Substitutions in a minibinder against a caspase family protein

The target is a caspase family p20 domain-containing protein from Rotaria magnacalcarata, possibly just one domain of it.

Target sequence: MTSATLRSKKRALVIGIDQYVDKASTLQTCVADAIDLGKALREIKFEISQETNCSYTRFKEMTDNFMRTIQNGDFIVFYFAGHGLQSDDKNYLLSSDYC

Starting binder, a 78-residue miniprotein: MRKIKLKNKNGEEEEMTIEEVAKKIEELAEEAEKEGLKIEPPFFVVDEDGNVNLFFIYSPDDDDDDDVIVKLKKFKIQ

Structure prediction before any mutation:
């Protein structure tokens, strides 16, 4: 971590999910928004981790890996566009294979 | 140009294009680096359909560095 005292990193995890197992849950713009944001942030030198329409397993993997890369002094952005659910004081982000 | 609806740290609604969101993020990153200011946790909104847009922002001078990780962990994937 000592060289990180010279420069912090800008890191983003960007997730967009339009497609769901329940067809009534289909969204229209979340994937496009995620792609557009990822492109814009890359232009301003963010390191981007991005996934669209990801399953639970892939979403979990991306999030866990992202959190492991975070270092003191990093500027961190997390973006999620898709369905959310609140239950029992917990906030859930729904993956494409949520059923 | 499509606008997404976001809430700022004061609970006020803002409508922004993705390019405007990216520009705001750039300004916050520059401010955090230059001033070492704490940046409040992010714009997020649940729209009329229950969709969620979340931004978690961490600055170099945030005494609660582990708090960003804790806040990210408050959201469960399902």
């Amino acid at each position: 971590m000592t060289s990180a005292t010279l420069r912090s990193k800008k890191r983003a995890l960007v997730i967009g999910i339009d497609q769901y197992v329940d067809k009534a849950s289909t969204l229209q713009t979340c994937v496009a928004d995620a792609i557009d944001l990822g492109k814009a942030l890359r232009e301003i030198k963010f390191e981007i981790s991005q996934e669209t329409n990801c399953s639970y397993t892939r979403f979990k993997e991306m999030t866990d890996n992202f959190m492991r890369t975070i270092q003191n002094g990093d500027f961190i952005v997390f973006y999620f566009a898709g369905h959310g659910l609140q239950s029992d004081d917990k906030n859930y982000l729904l993956s494409s294979d949520y059923c | 140009m499509r606008k997404i609806k976001l809430k700022n740290k004061n609970g006020e609604e803002e409508e922004m294009t993705i390019e405007e969101v990216a520009k705001k993020i750039e300004e916050l990153a520059e401010e955090a680096e230059k001033e070492g200011l704490k940046i409040e946790p992010p714009f997020f909104v649940v729209d009329e359909d229950g969709n969620v847009n979340l931004f978690f922002i961490y600055s170099p001078d945030d005494d609660d560095d582990d708090d960003v990780i804790v806040k990210l962990k408050k959201f469960k994937i399902q």

All the structures and outcomes here come from comparing predicted complexes, and none is measured.

We begin with Arg2→Lys, in a binder loop where the arginine lies against the target's Thr29 and forms a salt bridge with its Asp33. The predicted affinity of this mutant, set against the starting design, comes out behind. Lysine keeps the positive charge but finds no lasting partner, so the reach and broad hydrogen-bonding head of arginine probably matter here. The starting sequence remains our working design.

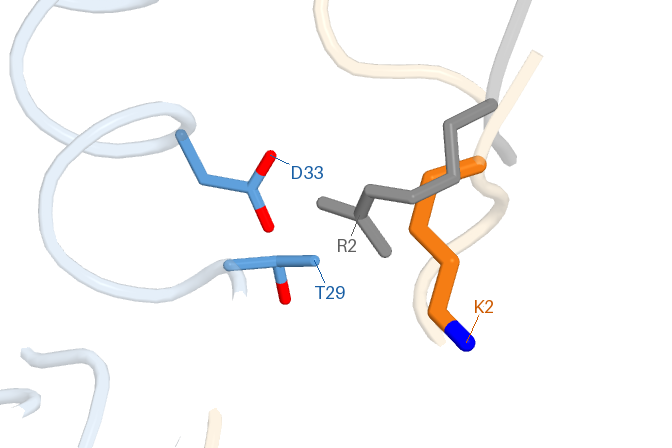
Arg2→Lys near the target's Thr29 and Asp33, with the old side chain in gray, the new one in orange and target residues in blue. Only one of the repeated predictions is pictured each time, with dashes for its possible hydrogen bonds; the description keeps to bonds found in a majority of the models.

Next is Ile77→Thr, in the binder's last strand, where the isoleucine rests against Tyr56, Phe59 and Lys60 of a target helix. With threonine in place, the binder is predicted to underperform the working design. The new residue loses hold of that helix, and the whole binder shifts. Threonine is branched like isoleucine, but is probably too small and polar for this aromatic patch. We keep isoleucine.

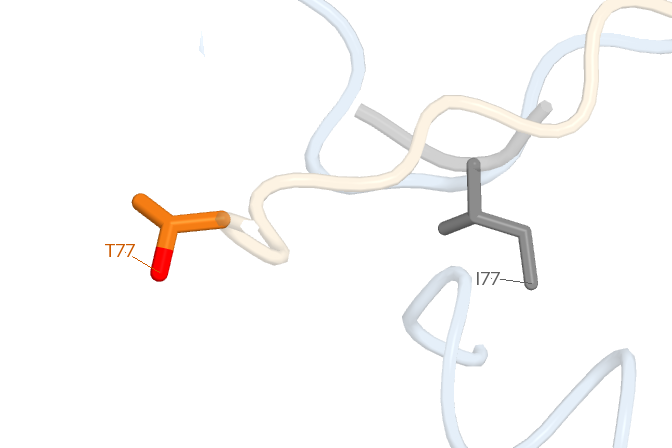
Ile77→Thr, with the old binder laid onto the new pose and no target residue close enough to draw.

Now take Lys73→Arg/Phe75→Leu. The binder's Lys73, in its second helix, touches the target's Met67, while its Phe75, in the last strand, meets the target's Asn91 and Leu93. With this pair, the modelled binder grips the target about the same. Arginine still reaches Met67, and leucine turns to the target's Phe78 instead. One hydrophobic contact may simply stand in for another, and neither substitution is carried forward.

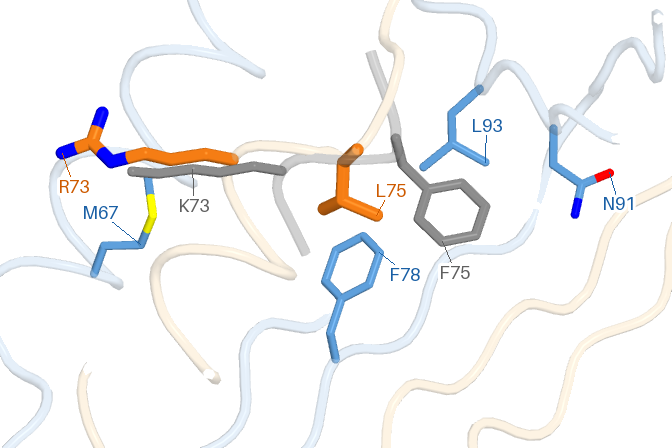
Phe75→Leu and Lys73→Arg, with the target's Met67, Phe78, Asn91 and Leu93.

Consider Glu14→Ile/Asn51→Arg. The binder's Glu14 has no regular partner on the target, and its Asn51, at the start of the fourth strand, touches only the target's Leu27. If these substitutions are introduced, binding is predicted to improve. Arg51 keeps Leu27, adds the target's Cys30, hydrogen-bonds to its Thr29 and Tyr79, and forms a salt bridge with its Asp33. Ile14 stays out of the interface, so a long, positive side chain reaching an acidic, polar site is the likelier explanation, although the two changes arrive together. This mutant becomes the working design.

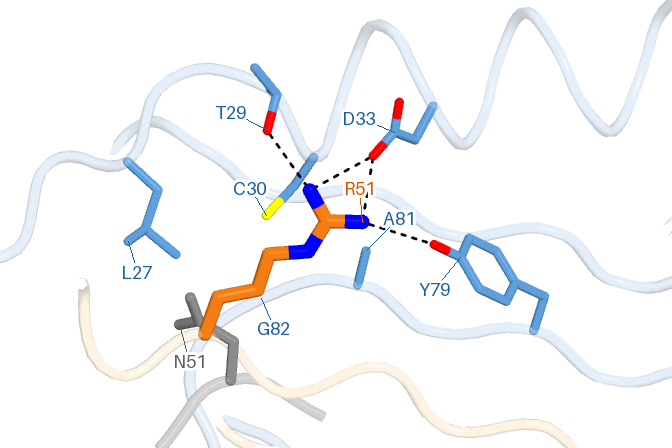
Asn51→Arg among target residues including Leu27, Thr29, Cys30, Asp33 and Tyr79.

We turn to Lys76→Val, in the binder's last strand. The lysine lies against the target's Tyr92, and its backbone hydrogen-bonds to the target's Asn91 and Leu93. The prediction is that this mutant is probably indistinguishable from the working design. Valine preserves all of that and also touches the target's Lys90. The position seems to work mainly through its backbone, which either residue supplies. Lysine stays.

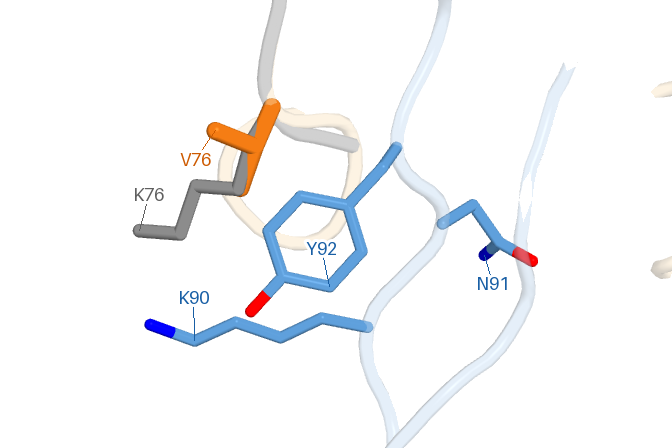
Lys76→Val beside the target's Lys90, Asn91 and Tyr92.

Then comes Lys73→Asn, at a binder position that, in the current model, has no consistent contact with the target. Assuming the binder acquires this substitution, the complex is expected to be as stable as before. Asparagine does not engage the target either, so there is apparently little to gain or lose. The working design is unchanged.

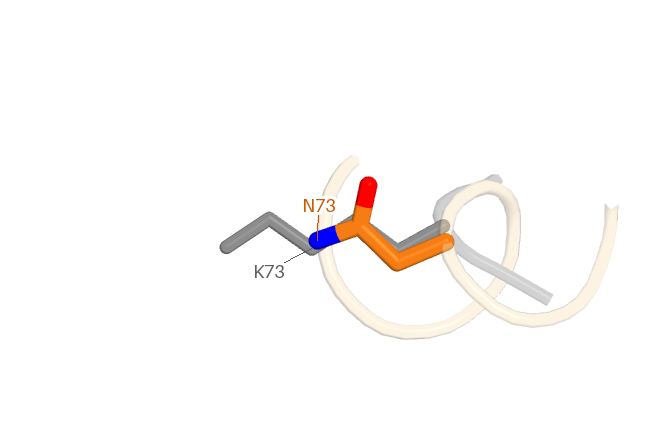
Lys73→Asn, with no target residue near enough to be drawn.

In Asp49→Thr/Val68→Leu, the binder's loop residue Asp49 only grazes the target's Leu27, and its Val68, in the second helix, leans on the target's Ile70. The computed affinity of this mutant comes out even with the working design. Threonine remains just as peripheral, while the longer leucine reaches the target's Met67 as well as Ile70. Elsewhere the binder's Ile77 loses touch with the target's Thr63, so small gains and losses may cancel. We take neither forward.

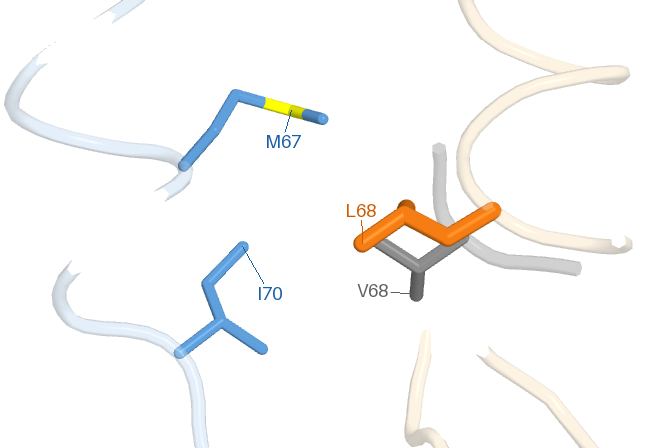
Val68→Leu with the target's Met67 and Ile70.

Leu54→Ala/Pro60→Val changes the binder's fourth strand, which runs alongside a strand of the target. Leu54 touches the target's Phe78 and Leu93 and makes a backbone hydrogen bond with its Phe80; Pro60 sits against the target's Asp74. With both in place, the binder is predicted to outbind the working design. Ala54 gives up the side-chain contacts but keeps the backbone bond. Val60 touches the target's Asn72 and Asp74 and forms backbone hydrogen bonds with its Gly73 and Asp74.

Proline has no amide hydrogen to donate, so replacing it plausibly lets the strand pairing run further. The binder's Phe44 also gains contact with the target's Gly84 and Leu85. We cannot divide the credit between the substitutions, and both enter the working design.

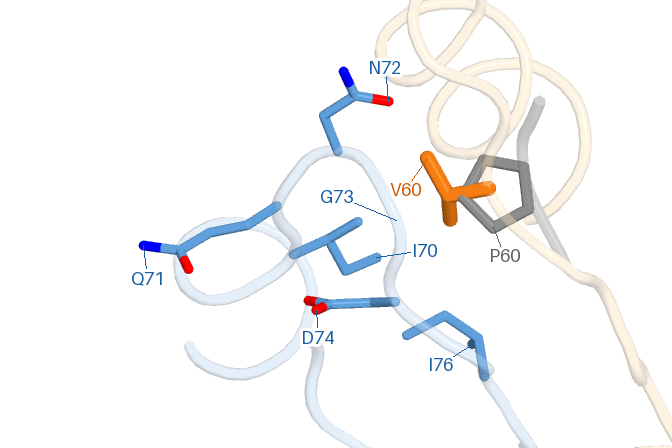
Pro60→Val beside target residues Ile70 through Asp74, along with Ile76.

Next we have Asp65→Ile, in the binder's second helix, where the aspartate now just brushes the target's Asn72. With this substitution, the modelled binder grips the target better. Isoleucine settles against the target's Gln71, while the binder's Val60 gains the target's Ile76 and the binder's Ile69 gains Met67. Replacing a charge that has no strong partner with a nonpolar side chain seems to let this region sit more snugly. Ile65 joins the working design.

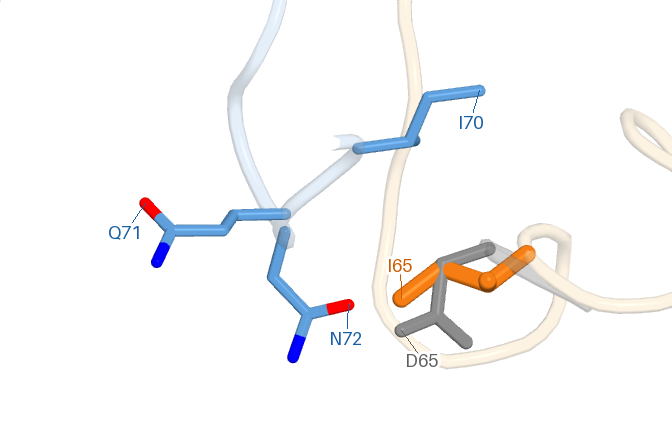
Asp65→Ile next to the target's Ile70, Gln71 and Asn72.

Now consider Val60→Pro/Phe75→Pro. The binder's Val60 contacts the target's Ile70, Asp74 and Ile76, with backbone bonds to Gly73 and Asp74, and the binder's Phe75 lies against the target's Phe78, Asn91 and Leu93. If both prolines are introduced, binding is predicted to weaken sharply. Pro60 stays close to the target but loses those backbone bonds, and Pro75 ends up by the target's Tyr56, Asp97 and Tyr98. Each proline falls in a binder strand that pairs with the target, so disrupted pairing is a likely cause, though we cannot apportion it. Both are discarded.

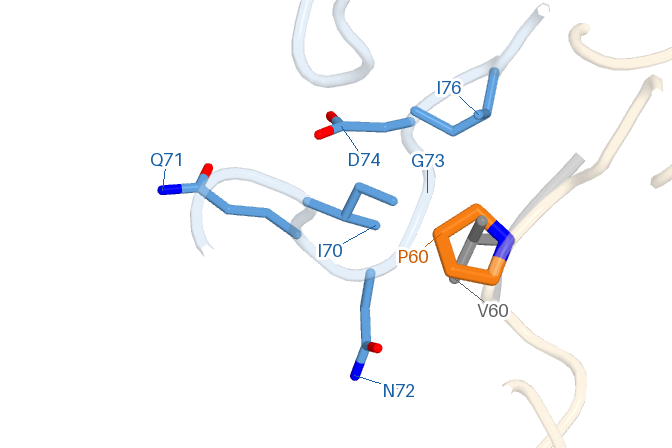
Val60→Pro with target residues Ile70 through Asp74, along with Ile76.

In Ala32→Ser/Ile77→Tyr, the binder's Ala32, in its first helix, touches the target's Phe75, and its Ile77 nestles among the target's Tyr56, Phe59, Lys60 and Thr63. The model marks this mutant as probably looser than the working design. Serine still meets Phe75, and tyrosine keeps most of its site, trading Lys60 for the target's Leu93. The contacts alone do not explain the loss. Both changes bring a hydroxyl to largely nonpolar surroundings, and tyrosine may also be too bulky. We keep the previous residues.

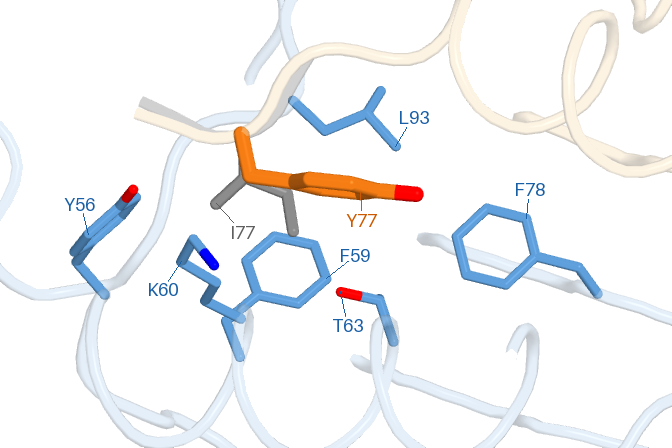
Ile77→Tyr among the target's Tyr56, Phe59, Lys60, Thr63, Phe78 and Leu93.

Then we have Ala29→Val/Arg51→Ala. The binder's Ala29 also faces the target's Phe75, while its Arg51 touches the target's Cys30 and bonds with Thr29, Tyr79 and Asp33. Assuming the binder acquires both, the complex is expected to be less stable. Valine adds contacts with the target's Lys10 and Phe46, but Ala51 is left with only the target's Leu27. Losing the salt bridge and hydrogen bonds is the likelier cause, in line with the earlier gain, though crowding by valine cannot be excluded. The working design stands.

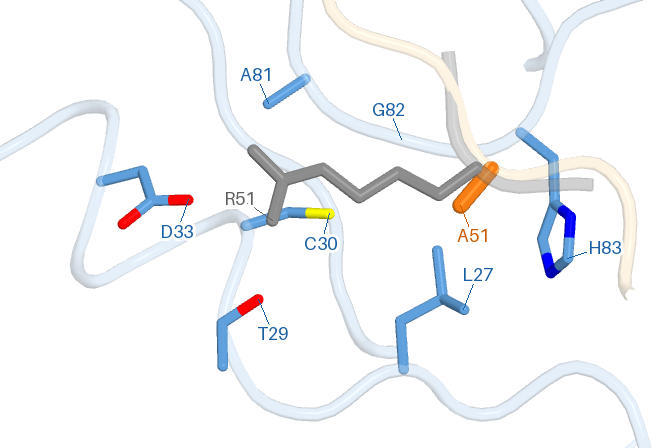
Arg51→Ala near target residues including Leu27, Thr29, Cys30 and Asp33.

Take Phe44→Ala/Lys73→Asn. The binder's Phe44, in its third strand, spreads over the target's Gly84, Leu85, Gln86, Asn91 and Leu93, and its Lys73 is back against the target's Met67. The predicted affinity of this mutant comes out level with the working design. Alanine retains only Asn91, and asparagine lets go of Met67. The binder's Lys74 gains a backbone bond with the target's Asn91, which may compensate, or the ring may contribute less than its footprint suggests. Neither change is kept.

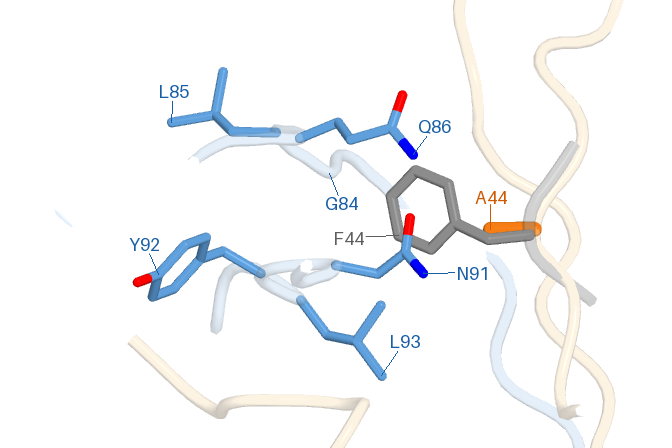
Phe44→Ala with the target's Gly84, Leu85, Gln86, Asn91, Tyr92 and Leu93.

Here is Lys73→Asn by itself, again replacing a binder lysine that touches the target's Met67. With it in place, the binder is predicted to match the working design. This time asparagine keeps the Met67 contact. That contact comes and goes without an evident effect, which suggests a tolerant position and implies that Phe44→Ala was close to neutral too. We stay with lysine.

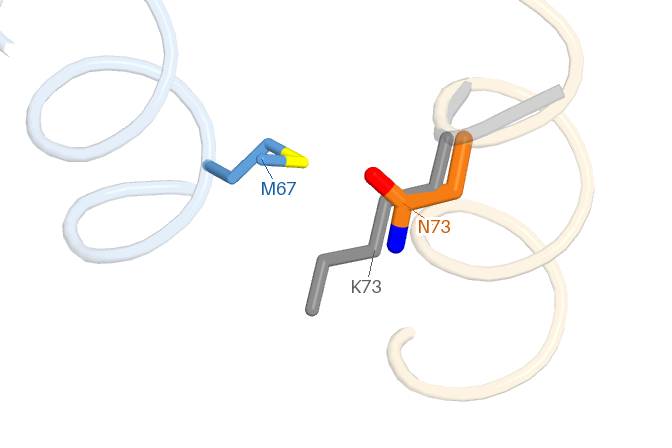
Lys73→Asn beside the target's Met67.

In Phe55→Lys/Val68→Leu, the binder's Phe55, in the fourth strand, lies against the target's Leu37 and Tyr79, while its Val68 only skims the target's Ile70 and Ile76. With this pair, the modelled binder grips the target far worse. Lysine loses both of the ring's partners and merely grazes the target's Phe78; leucine rests on Ile70. Since Leu68 was tolerated in an earlier mutant, suspicion falls on exchanging an aromatic ring for a charge at a hydrophobic site. We keep neither.

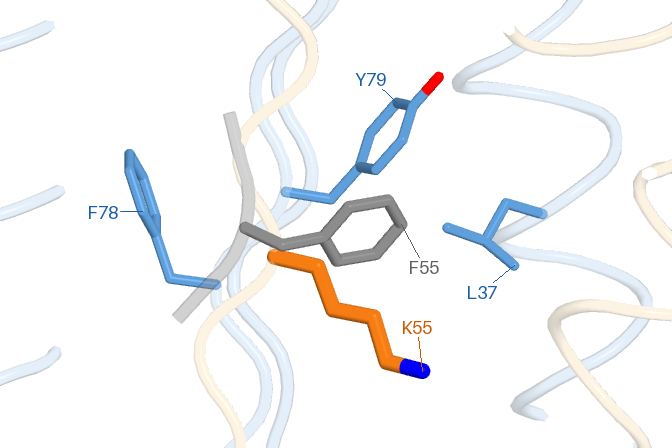
Phe55→Lys with the target's Leu37, Phe78 and Tyr79.

Now Ile25→Asp/Val60→Ile. The binder's Ile25, in the first helix, fits against the target's Leu41, Phe46 and Val77, and its Val60 pairs with the target's Gly73 and Asp74 while touching Ile70 and Ile76. If these substitutions are introduced, binding is predicted to weaken greatly. Ile60 preserves valine's contacts and adds the target's Gln71 and Asn72. Asp25, however, abandons its hydrophobic cluster for the target's Phe75, and the binder's Ile18 slips off the target's Asp33 and Asp36. A carboxylate is costly to bury among nonpolar groups, so aspartate is the probable cause, though it is not tested alone. Both are dropped.

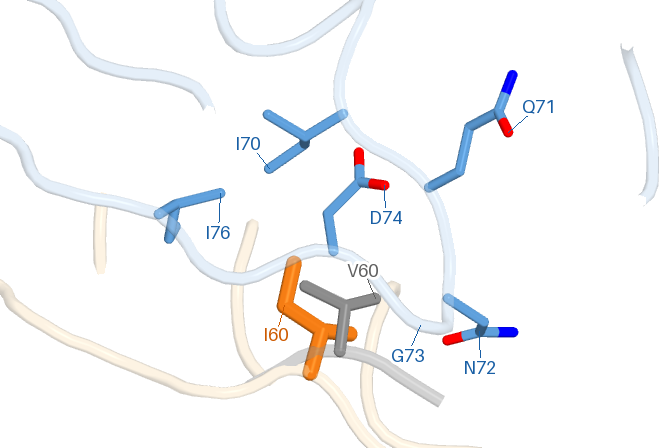
Val60→Ile alongside target residues Ile70 through Asp74, along with Ile76.

The best design overall is therefore the one carrying Glu14→Ile/Asn51→Arg/Leu54→Ala/Pro60→Val/Asp65→Ile. It is predicted to bind far better than the starting design, and its interface is modelled with confidence.

Final sequence: MRKIKLKNKNGEEIEMTIEEVAKKIEELAEEAEKEGLKIEPPFFVVDEDGRVNAFFIYSVDDDDIDDVIVKLKKFKIQ

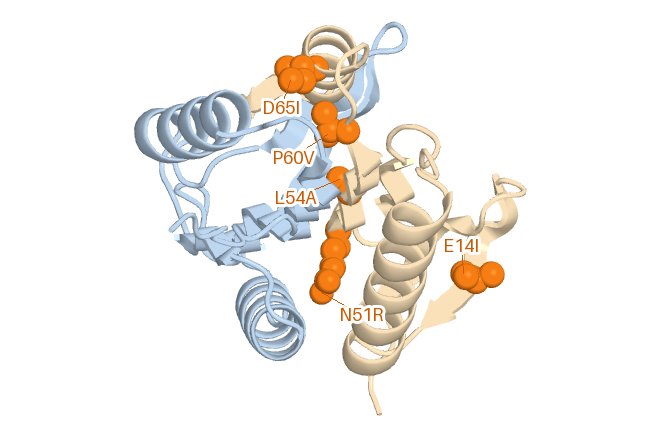
The whole final complex, with the target in pale blue, the binder in pale orange and the side chains that differ from the start as orange spheres.

So what does this target want? The predictions favor a binder that pairs with it backbone to backbone: binder residues 52 to 60 along the target's Gly73 to Gly82, and binder residues 76 and 78 along its Asn91 to Ser95. A strand-friendly residue such as valine suits position 60, and proline is best avoided in these strands.

Around that pairing, the predictions favor hydrophobic side chains on the binder: Ile25 against the target's Leu41, Phe46 and Val77, Phe55 against its Leu37 and Tyr79, Ile77 against its Tyr56 and Phe59, and Ile65 beside its Gln71. Mutants that put charged or hydroxyl-bearing residues at 25, 55 or 77 all have weaker predicted binding. Positive charge belongs near the target's Asp33, as arginine at binder positions 2 and 51, and lysine is a poorer substitute at 2. Binder positions 44, 73 and 76 appear more forgiving of the side chains tried, and extra contacts alone are no promise of a better predicted fit.